# Editing a helical minibinder against an OmpR/PhoB-type domain

The target was an OmpR/PhoB-type domain-containing protein from Enterobacterales, and the sequence used may represent just one domain of it. The binding site lay across a helical surface and the loops around it.

Target sequence: MNSLDPRSVKYENEKLILKEKYLIMKDTDIMAKVSKNQKTLILCLMNDVIEKEKIIQNIWGKNPSGSKEKNYNQLVFQTRSLLVKQGFPSDLIMTIHRYGLCFNKFFLNINKKSYDGDEDGKYTPGADTQL

Starting binder, 69 residues: MTARELLKLIQKYEESGEFDEEILDELENMIMKLFEEEDDEEDDEETAELLERIGDIYFKLAYQLMKRQ

Predicted structure:
Amino acid sequence: MNSLDPRSVKYENEKLILKEKYLIMKDTDIMAKVSKNQKTLILCLMNDVIEKEKIIQNIWGKNPSGSKEKNYNQLVFQTRSLLVKQGFPSDLIMTIHRYGLCFNKFFLNINKKSYDGDEDGKYTPGADTQL
Amino acid sequence: MTARELLKLIQKYEESGEFDEEILDELENMIMKLFEEEDDEEDDEETAELLERIGDIYFKLAYQLMKRQ
Repeated sequence: MNSLDPRSVKYENEKLILKEKYLIMKDTDIMAKVSKNQKTLILCLMNDVIEKEKIIQNIWGKNPSGSKEKNYNQLVFQTRSLLVKQGFPSDLIMTIHRYGLCFNKFFLNINKKSYDGDEDGKYTPGADTQL
Repeated sequence: MTARELLKLIQKYEESGEFDEEILDELENMIMKLFEEEDDEEDDEETAELLERIGDIYFKLAYQLMKRQ
């Protein structure tokens, strides 16, 4: 499972769609044009390829000439910078210390709206009360 | 500039809130330069942790600036 399977690769999740050269946040006007390597990075995360070494292999191959860790760190930083400048949440992509990279689970988890008051900007103190 | 020095610098901008697009561009360039220098020795775990912290702050500042517009 070290590479993206073209037969089953997903270009979409609950909040995001990767279409052509664009990452699009569903139900918004927020989108970003991404490079080839940025697209592959995002595609990895959409398909649960989150380990640093496996991400590197999908972008630069299994046996790259020399270390790609510097290239990976630059790519991750530039991708996160691009996305936040286009209006995506600053913590959409998160570093898993010493392991890799992932999407923010709170951003992707629509079920976090199981309580009232989230959608209309309406505020209720003690919103998690079920009395 | 070392990773430790850059962390202190970006923390000052975070605390003051006094930054603009030119400051963010300079910070981004400094961060990218540190990534280019990262592999000059075998063990850079401390440097990697510092760059991660610096990056997280940078993304917060970039988001704040974007919201001002």

On the target, the helical part of the site ran from E69 and K70 through N73, Q74 and F77 to R80, S81, V84 and K85. Beside it were T95 on a strand and the loop residues S90, D91, H97 and R98.

All structures and binding effects here were computed rather than measured, so they may be mistaken. A script chose the edits, always in the binder, and each variant was compared with the baseline, meaning the best design up to that point.

## The binder helices facing target F77

The first variant was Y58V, in helix 3, where the tyrosine lay against target F77 and hydrogen-bonded to target S81. Computed binding went down sharply, and the starting design remained the baseline. The variant had no reliable bound arrangement to inspect. Valine is short, lacks a hydroxyl and is a mediocre helix former, so it probably could not stand in for the ring.

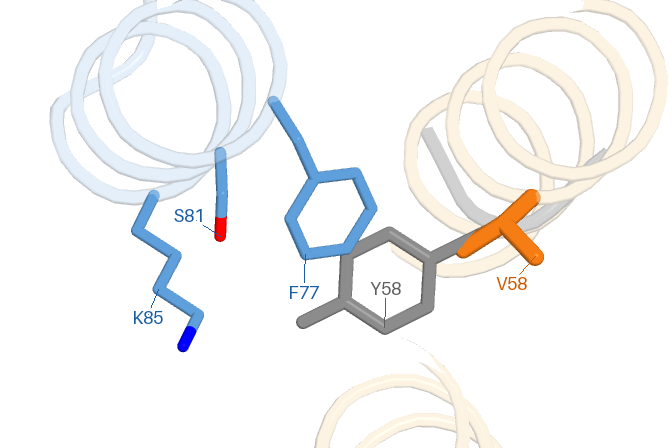
Y58V near target F77, S81 and K85, with the old side chain in gray, the new one in orange and target residues in blue. Throughout, dashed lines are the polar contacts of just the one model drawn; a bond that most other predictions lack is treated as absent in the text.

E28A/E36S/F59D touched two helices. In helix 2, E28 contacted target F77 and formed a salt bridge with target K85, while E36 made a backbone hydrogen bond to target K70. In helix 3, F59 covered target F77, R80 and S81. The calculation strongly disfavored the combination and could not place it with confidence. Burying an aspartate where a phenyl ring had been is likely to be costly, though the helix 2 edits may have contributed.

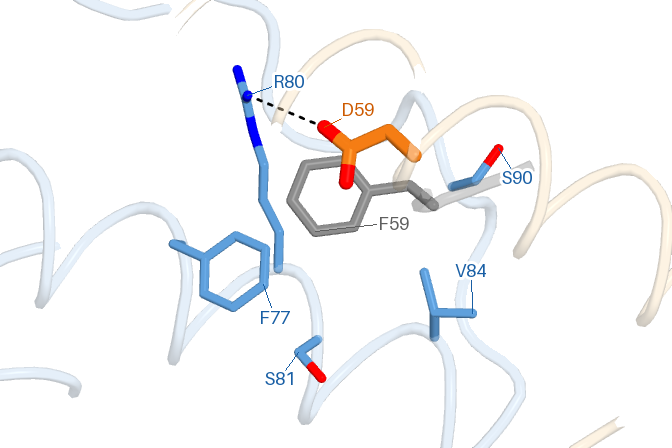
F59D with target F77, R80, S81, V84 and S90.

In F35L/E45F/F59W, that same F59 became a larger aromatic. F35, in helix 2, had rested on target N73, Q74 and F77, and E45, in helix 3, had paired with target R98. This variant underperformed in silico and was dropped. W59 kept the phenylalanine's partners, but L35 reached only target F77 and F45 found no lasting contact. Helix 3 also lost packing against target T95 and H97, along with the salt bridge from binder D56 to target R80, which suggested a disturbance beyond the edited positions.

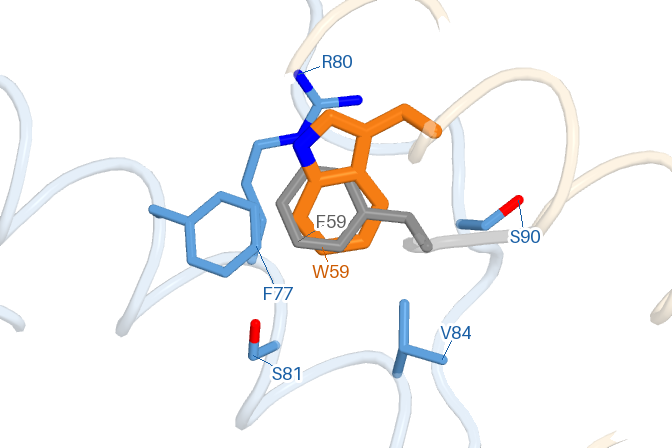
F59W among target F77, R80, S81, V84 and S90.

M32K/F35A replaced two hydrophobic residues a turn apart on helix 2. M32 had touched target Q74, F77 and Q78, overlapping the patch under F35. Predicted binding fell steeply, leaving no trustworthy model of the complex. Adding a charge and removing a ring together plausibly stripped much of the nonpolar cover from target F77.

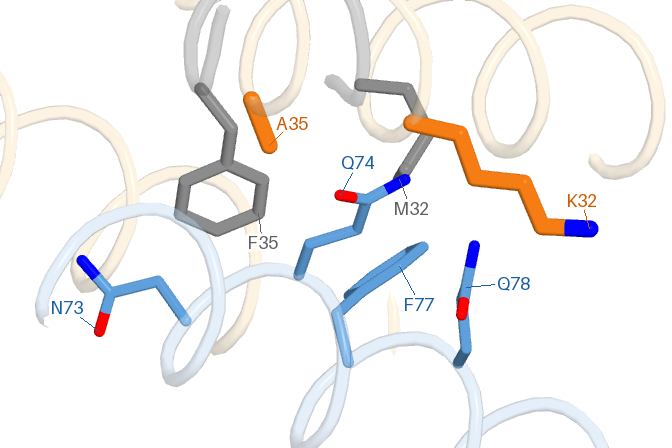
M32K and F35A opposite target N73, Q74, F77 and Q78.

## Along the target helix, from E69 to V84

A48N put an amide at a helix 3 position where alanine had made no consistent target contact. Computed binding went up by a wide margin, and this became the baseline. N48 lay against target E69 and made a backbone hydrogen bond with target N73.

The whole binder also shifted. F35 gained contact with target K70, D56 hydrogen-bonded to target T95, and Y63 made a backbone hydrogen bond with target S90. In exchange, M32 left target Q74, and E36 and D39 lost their bonds to target K70. Asparagine can donate and accept hydrogen bonds at short reach, which probably suited this polar patch, although some of the gain may have come from the repositioning.

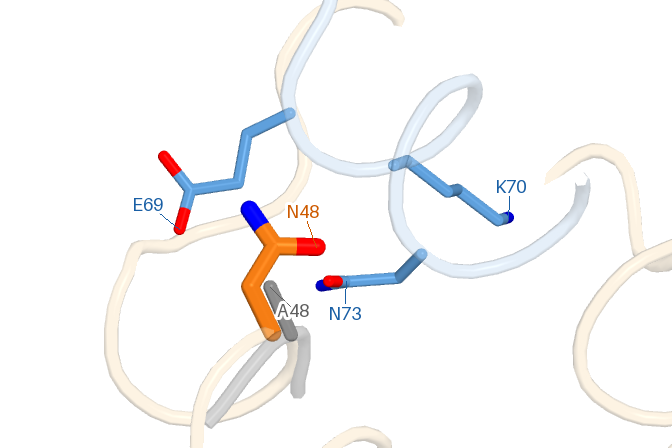
A48N beside target E69, K70 and N73, with the old binder superimposed on the new pose.

F35L/F59W was then made on the N48 baseline, with E45 left alone. Here F35 touched target K70, N73, Q74 and F77, and F59 touched target F77, R80, S81 and V84. The pair was heavily disfavored by the calculation. L35 no longer reached target K70, W59 kept the same neighbors, and binder M66 picked up target P89. These modest changes did not fully explain so large a drop. Leucine may have underfilled its site or tryptophan crowded its own, but neither was tested alone.

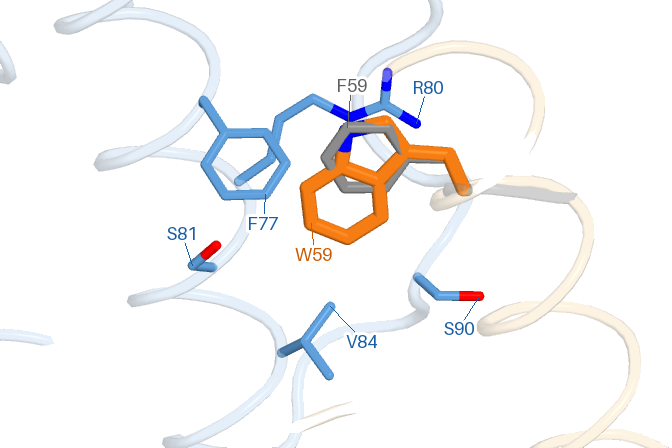
F59W with target F77, R80, S81, V84 and S90, the old binder overlaid on the new pose.

D39P/A62V combined a loop edit with one in helix 3. By now D39 had no stable target partner, and A62 only grazed target S90. The variant outperformed the baseline in silico, so both edits were carried forward alongside A48N. P39 made no steady contact either, whereas V62 settled against target V84 and S90. Filling a small gap with nonpolar bulk was the most visible explanation, but proline could also have helped by restricting the loop.

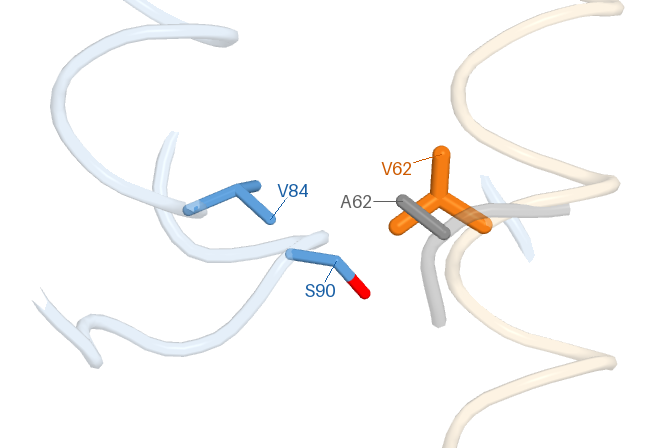
A62V next to target V84 and S90.

## The aromatic face and its rim

Y63F removed the hydroxyl from a helix 3 tyrosine that now leaned on target D91, T124 and P125. Computed binding was essentially unchanged, and the baseline kept tyrosine. F63 retained only the contact with target D91, suggesting that the hydroxyl and the other loop contacts added little.

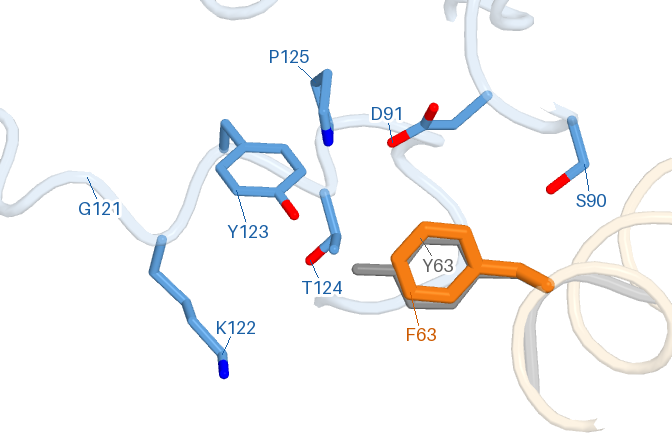
Y63F with target S90, D91 and the stretch from G121 to P125.

I31N/Y58R changed one residue in helix 2 and one in helix 3, both of which pressed on target F77. It underperformed severely in the calculation, and no dependable pose emerged. An amide and a charged side chain would probably make poor surroundings for that phenyl ring, and might also loosen the packing between the binder's helices.

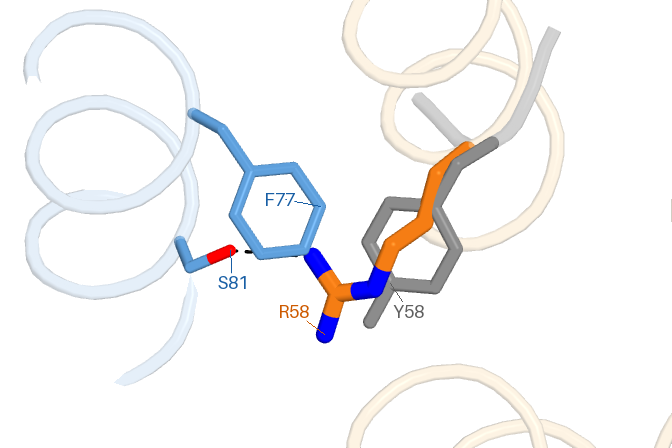
Y58R near target F77 and S81.

Next came F35Y/P39L/E52V. F35 sat on target K70, N73, Q74 and F77, P39 had no regular partner, and binder E52, in helix 3, formed a salt bridge with the target's K52. The calculation showed no real preference, so the baseline stood. Y35 kept its partners except target K70, which L39 brushed, and V52 met target N73. Binder N48 lost its contacts with target E69 and N73. The contacts did not explain why those losses were tolerated, though the edits may have offset one another.

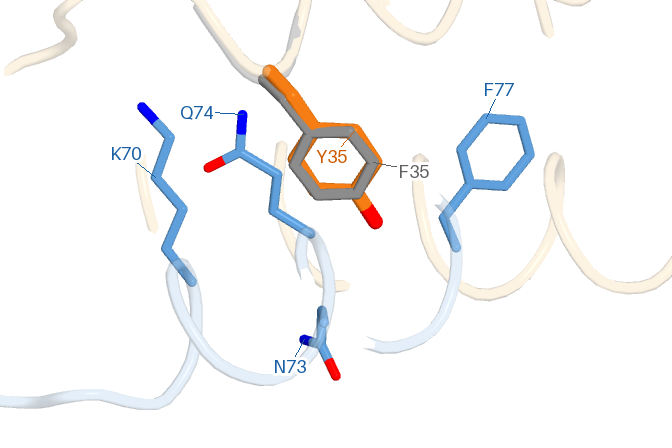
F35Y against target K70, N73, Q74 and F77.

M66K introduced a charge near the end of helix 3, where methionine had only skimmed target S90. Predicted binding held level, and the edit was not kept. K66 made similarly faint contact with target V84, consistent with a rim position where a lysine could stay in water.

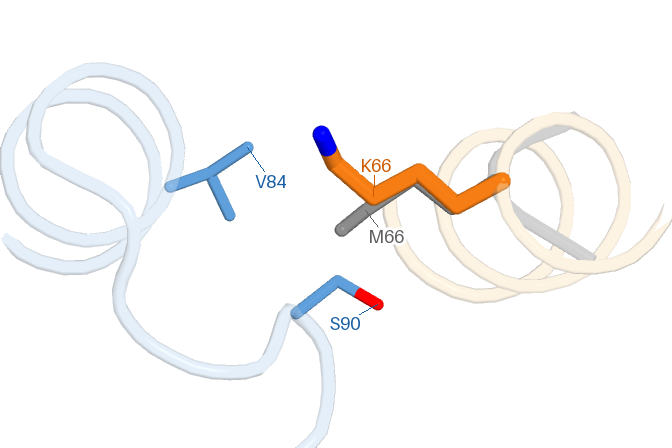
M66K near target V84 and S90.

D43E/Y58Q/Y63E altered a loop aspartate that lightly touched target S67 and K70, plus two tyrosines: Y58 on target F77 and Y63 on target D91, T124 and P125. Computed binding dropped a long way. E43 still brushed target S67 and Q58 still met target F77, but E63 brought its negative charge close to target D91, and binder V62 lost target V84. Charge repulsion and the missing ring at position 58 were both plausible causes.

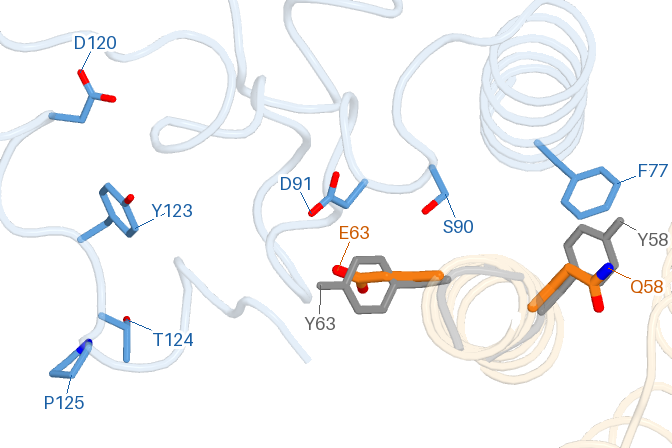
Y63E and Y58Q with target residues including F77, S90, D91 and P125.

K33Q neutralized a helix 2 lysine that had no persistent contact with the target. The variant performed about like the baseline in silico and was set aside. Glutamine found no partner either, so this charge appeared to matter little to the interface.

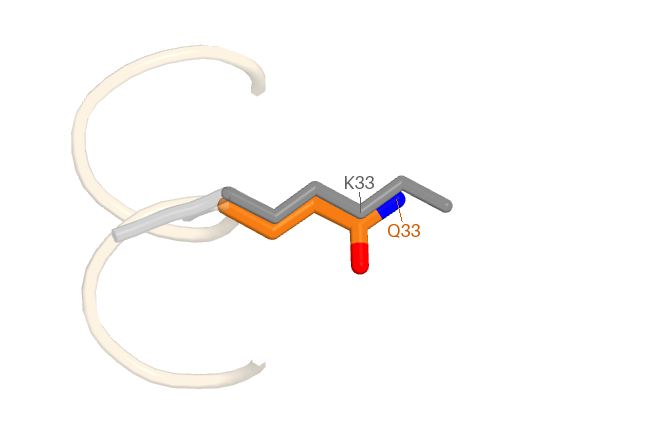
K33Q, with no target residue near enough to be drawn.

E49R/Y58R/K67G ran along helix 3. E49 had been in marginal contact with target R98, Y58 lay on target F77, and K67 rested against target D120. The calculation disfavored it strongly and gave no convincing placement. Like the earlier variants that replaced Y58, it took a ring away from target F77. An arginine near target R98 and a helix-weakening glycine could each have added to the damage.

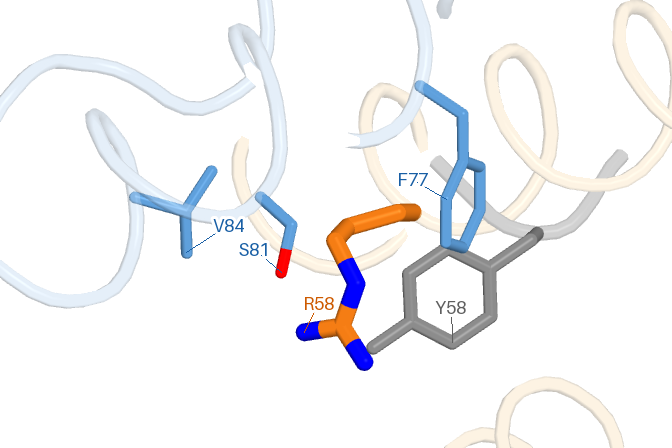
Y58R with target F77, S81 and V84, the variant superimposed on the earlier design's pose.

## The binder loop and helix 3

P39Q/Y63L exchanged the loop proline, which had no steady target partner, and the tyrosine lying on target D91, T124 and P125. Computed binding stayed about where it was, and neither edit was adopted. Q39 remained unengaged, while L63 made a backbone hydrogen bond with target S90. Binder E42 gained a backbone hydrogen bond with target K70, and binder E52 lost its salt bridge to target K52. Position 63 apparently did not require an aromatic ring.

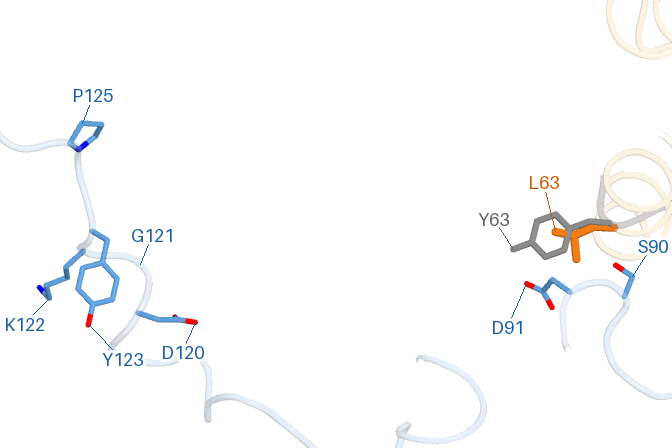
Y63L with target residues including S90, D91, Y123 and P125.

In D43L/E52M/F59E, the outgoing D43 had grazed target S67 and K70, E52 had paired with target K52, and F59 had spanned target F77, R80, S81 and V84. The result fell far short of the baseline in silico. The binder shifted, leaving L43 just within reach of target N73 and M52 of target T95. E59 formed a salt bridge with target R80 but gave up the ring's other partners.

Binder E45, V62 and Y63 gained contacts with target R98, K85 and V84, respectively, while N48 lost target E69 and N73, and E28 lost a hydrogen bond to target S81. The new charge pairs seemingly could not repay the lost packing and hydrogen bonds.

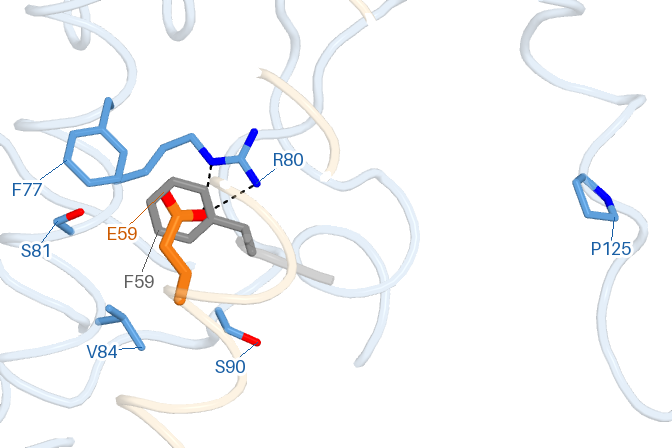
F59E among target F77, R80, S81, V84, S90 and P125.

E38K reversed the charge of a loop residue in glancing contact with target K70. The calculation was indifferent, and the baseline was retained. K38 touched that lysine just as lightly, which argued against an important charge interaction at this position.

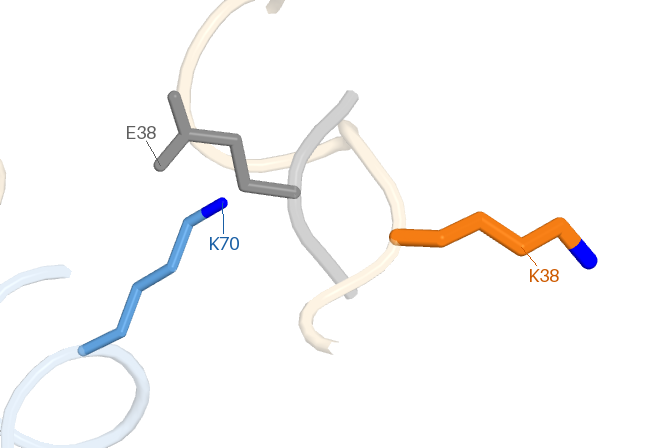
E38K beside target K70.

E52L/Y58D replaced the glutamate paired with target K52 and the tyrosine against target F77. Computed binding went down markedly, and the complex could not be modelled with confidence. Y58D was the likelier culprit, since a short acid is a poor partner for a phenyl ring and an earlier variant had tolerated valine at binder position 52. The two edits were not separated, however.

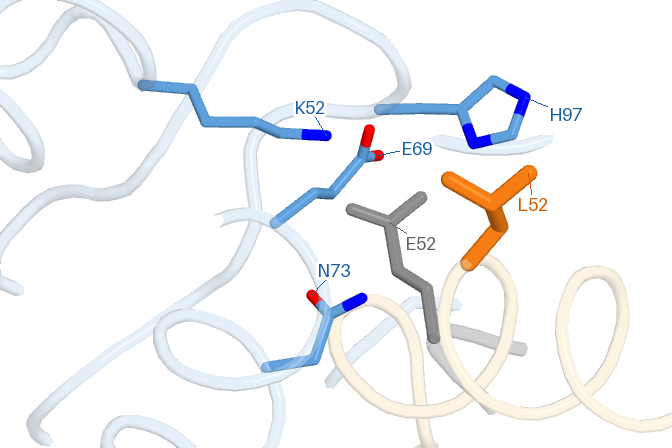
E52L with target K52, E69, N73 and H97, the variant overlaid on the earlier design's pose.

E38V/E41D/E49D changed three glutamates. In the loop, E38 only brushed target K70 and E41 had no steady partner, while in helix 3, E49 scarcely reached target R98. The calculation favored this variant, and it became the baseline. V38 lay against target K70 and made a backbone hydrogen bond with it, D41 lightly touched target S67, and D49 formed a salt bridge with target R98.

Target K70 also gained a backbone hydrogen bond with binder F35 and a salt bridge with binder D40, and target S67 gained a backbone hydrogen bond with binder E42. Meanwhile, M32 left target F77 and Q78, and D56 lost its hydrogen bond to target T95. The loop appeared to seat more closely, and the shorter acid at 49 may have been better positioned for the arginine, but no single edit could be credited.

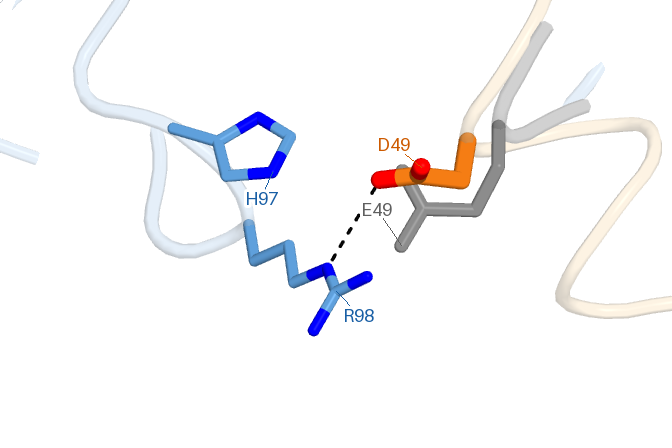
E49D next to target H97 and R98.

## The interface as a whole

The best design carried E38V/D39P/E41D/A48N/E49D/A62V. Its computed binding was far better than that of the starting design, and its interface was predicted with confidence.

Final sequence: MTARELLKLIQKYEESGEFDEEILDELENMIMKLFEEVPDDEDDEETNDLLERIGDIYFKLVYQLMKRQ

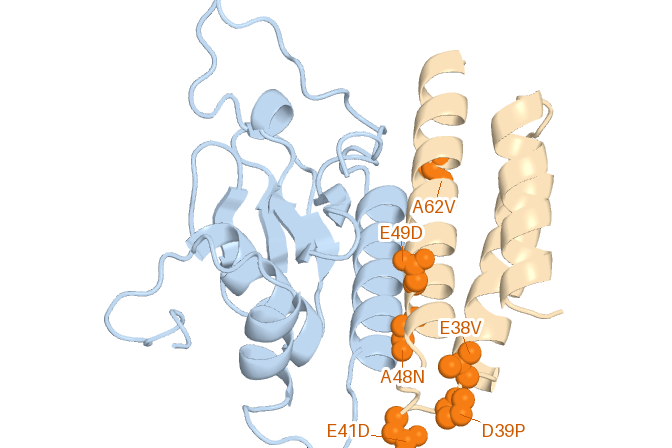
The final complex, with the target in pale blue, the binder in pale orange and side chains that differ from the start as orange spheres.

The predictions favored a hydrophobic cover over target F77, supplied by binder I31, F35, Y58 and F59, with V62 extending it toward target V84. Every variant that replaced Y58 did far worse, including the single edit Y58V. Every replacement of F59 also lost, though always alongside other edits. At position 35, tyrosine was tolerated in one combination, whereas leucine and alanine appeared only in losing variants.

Around that center, the predictions favored well-placed polar groups. The clearest case was binder N48, a small amide against target E69, K70 and N73. In the final model, binder acids also met the target's basic residues: E28 with target K85, D40 with target K70, D49 with target R98, E52 with target K52 and D56 with target R80. None of these pairs was tested alone, and the one involving E52 could be lost without a net penalty.

Binder positions 33, 38 and 66 tolerated changes in charge, and position 63 accepted tyrosine, phenylalanine or leucine. What the predictions suggested avoiding was small, strongly polar or charged replacements in the cluster around target F77 and, less certainly, tryptophan at binder position 59 or an acid beside target D91.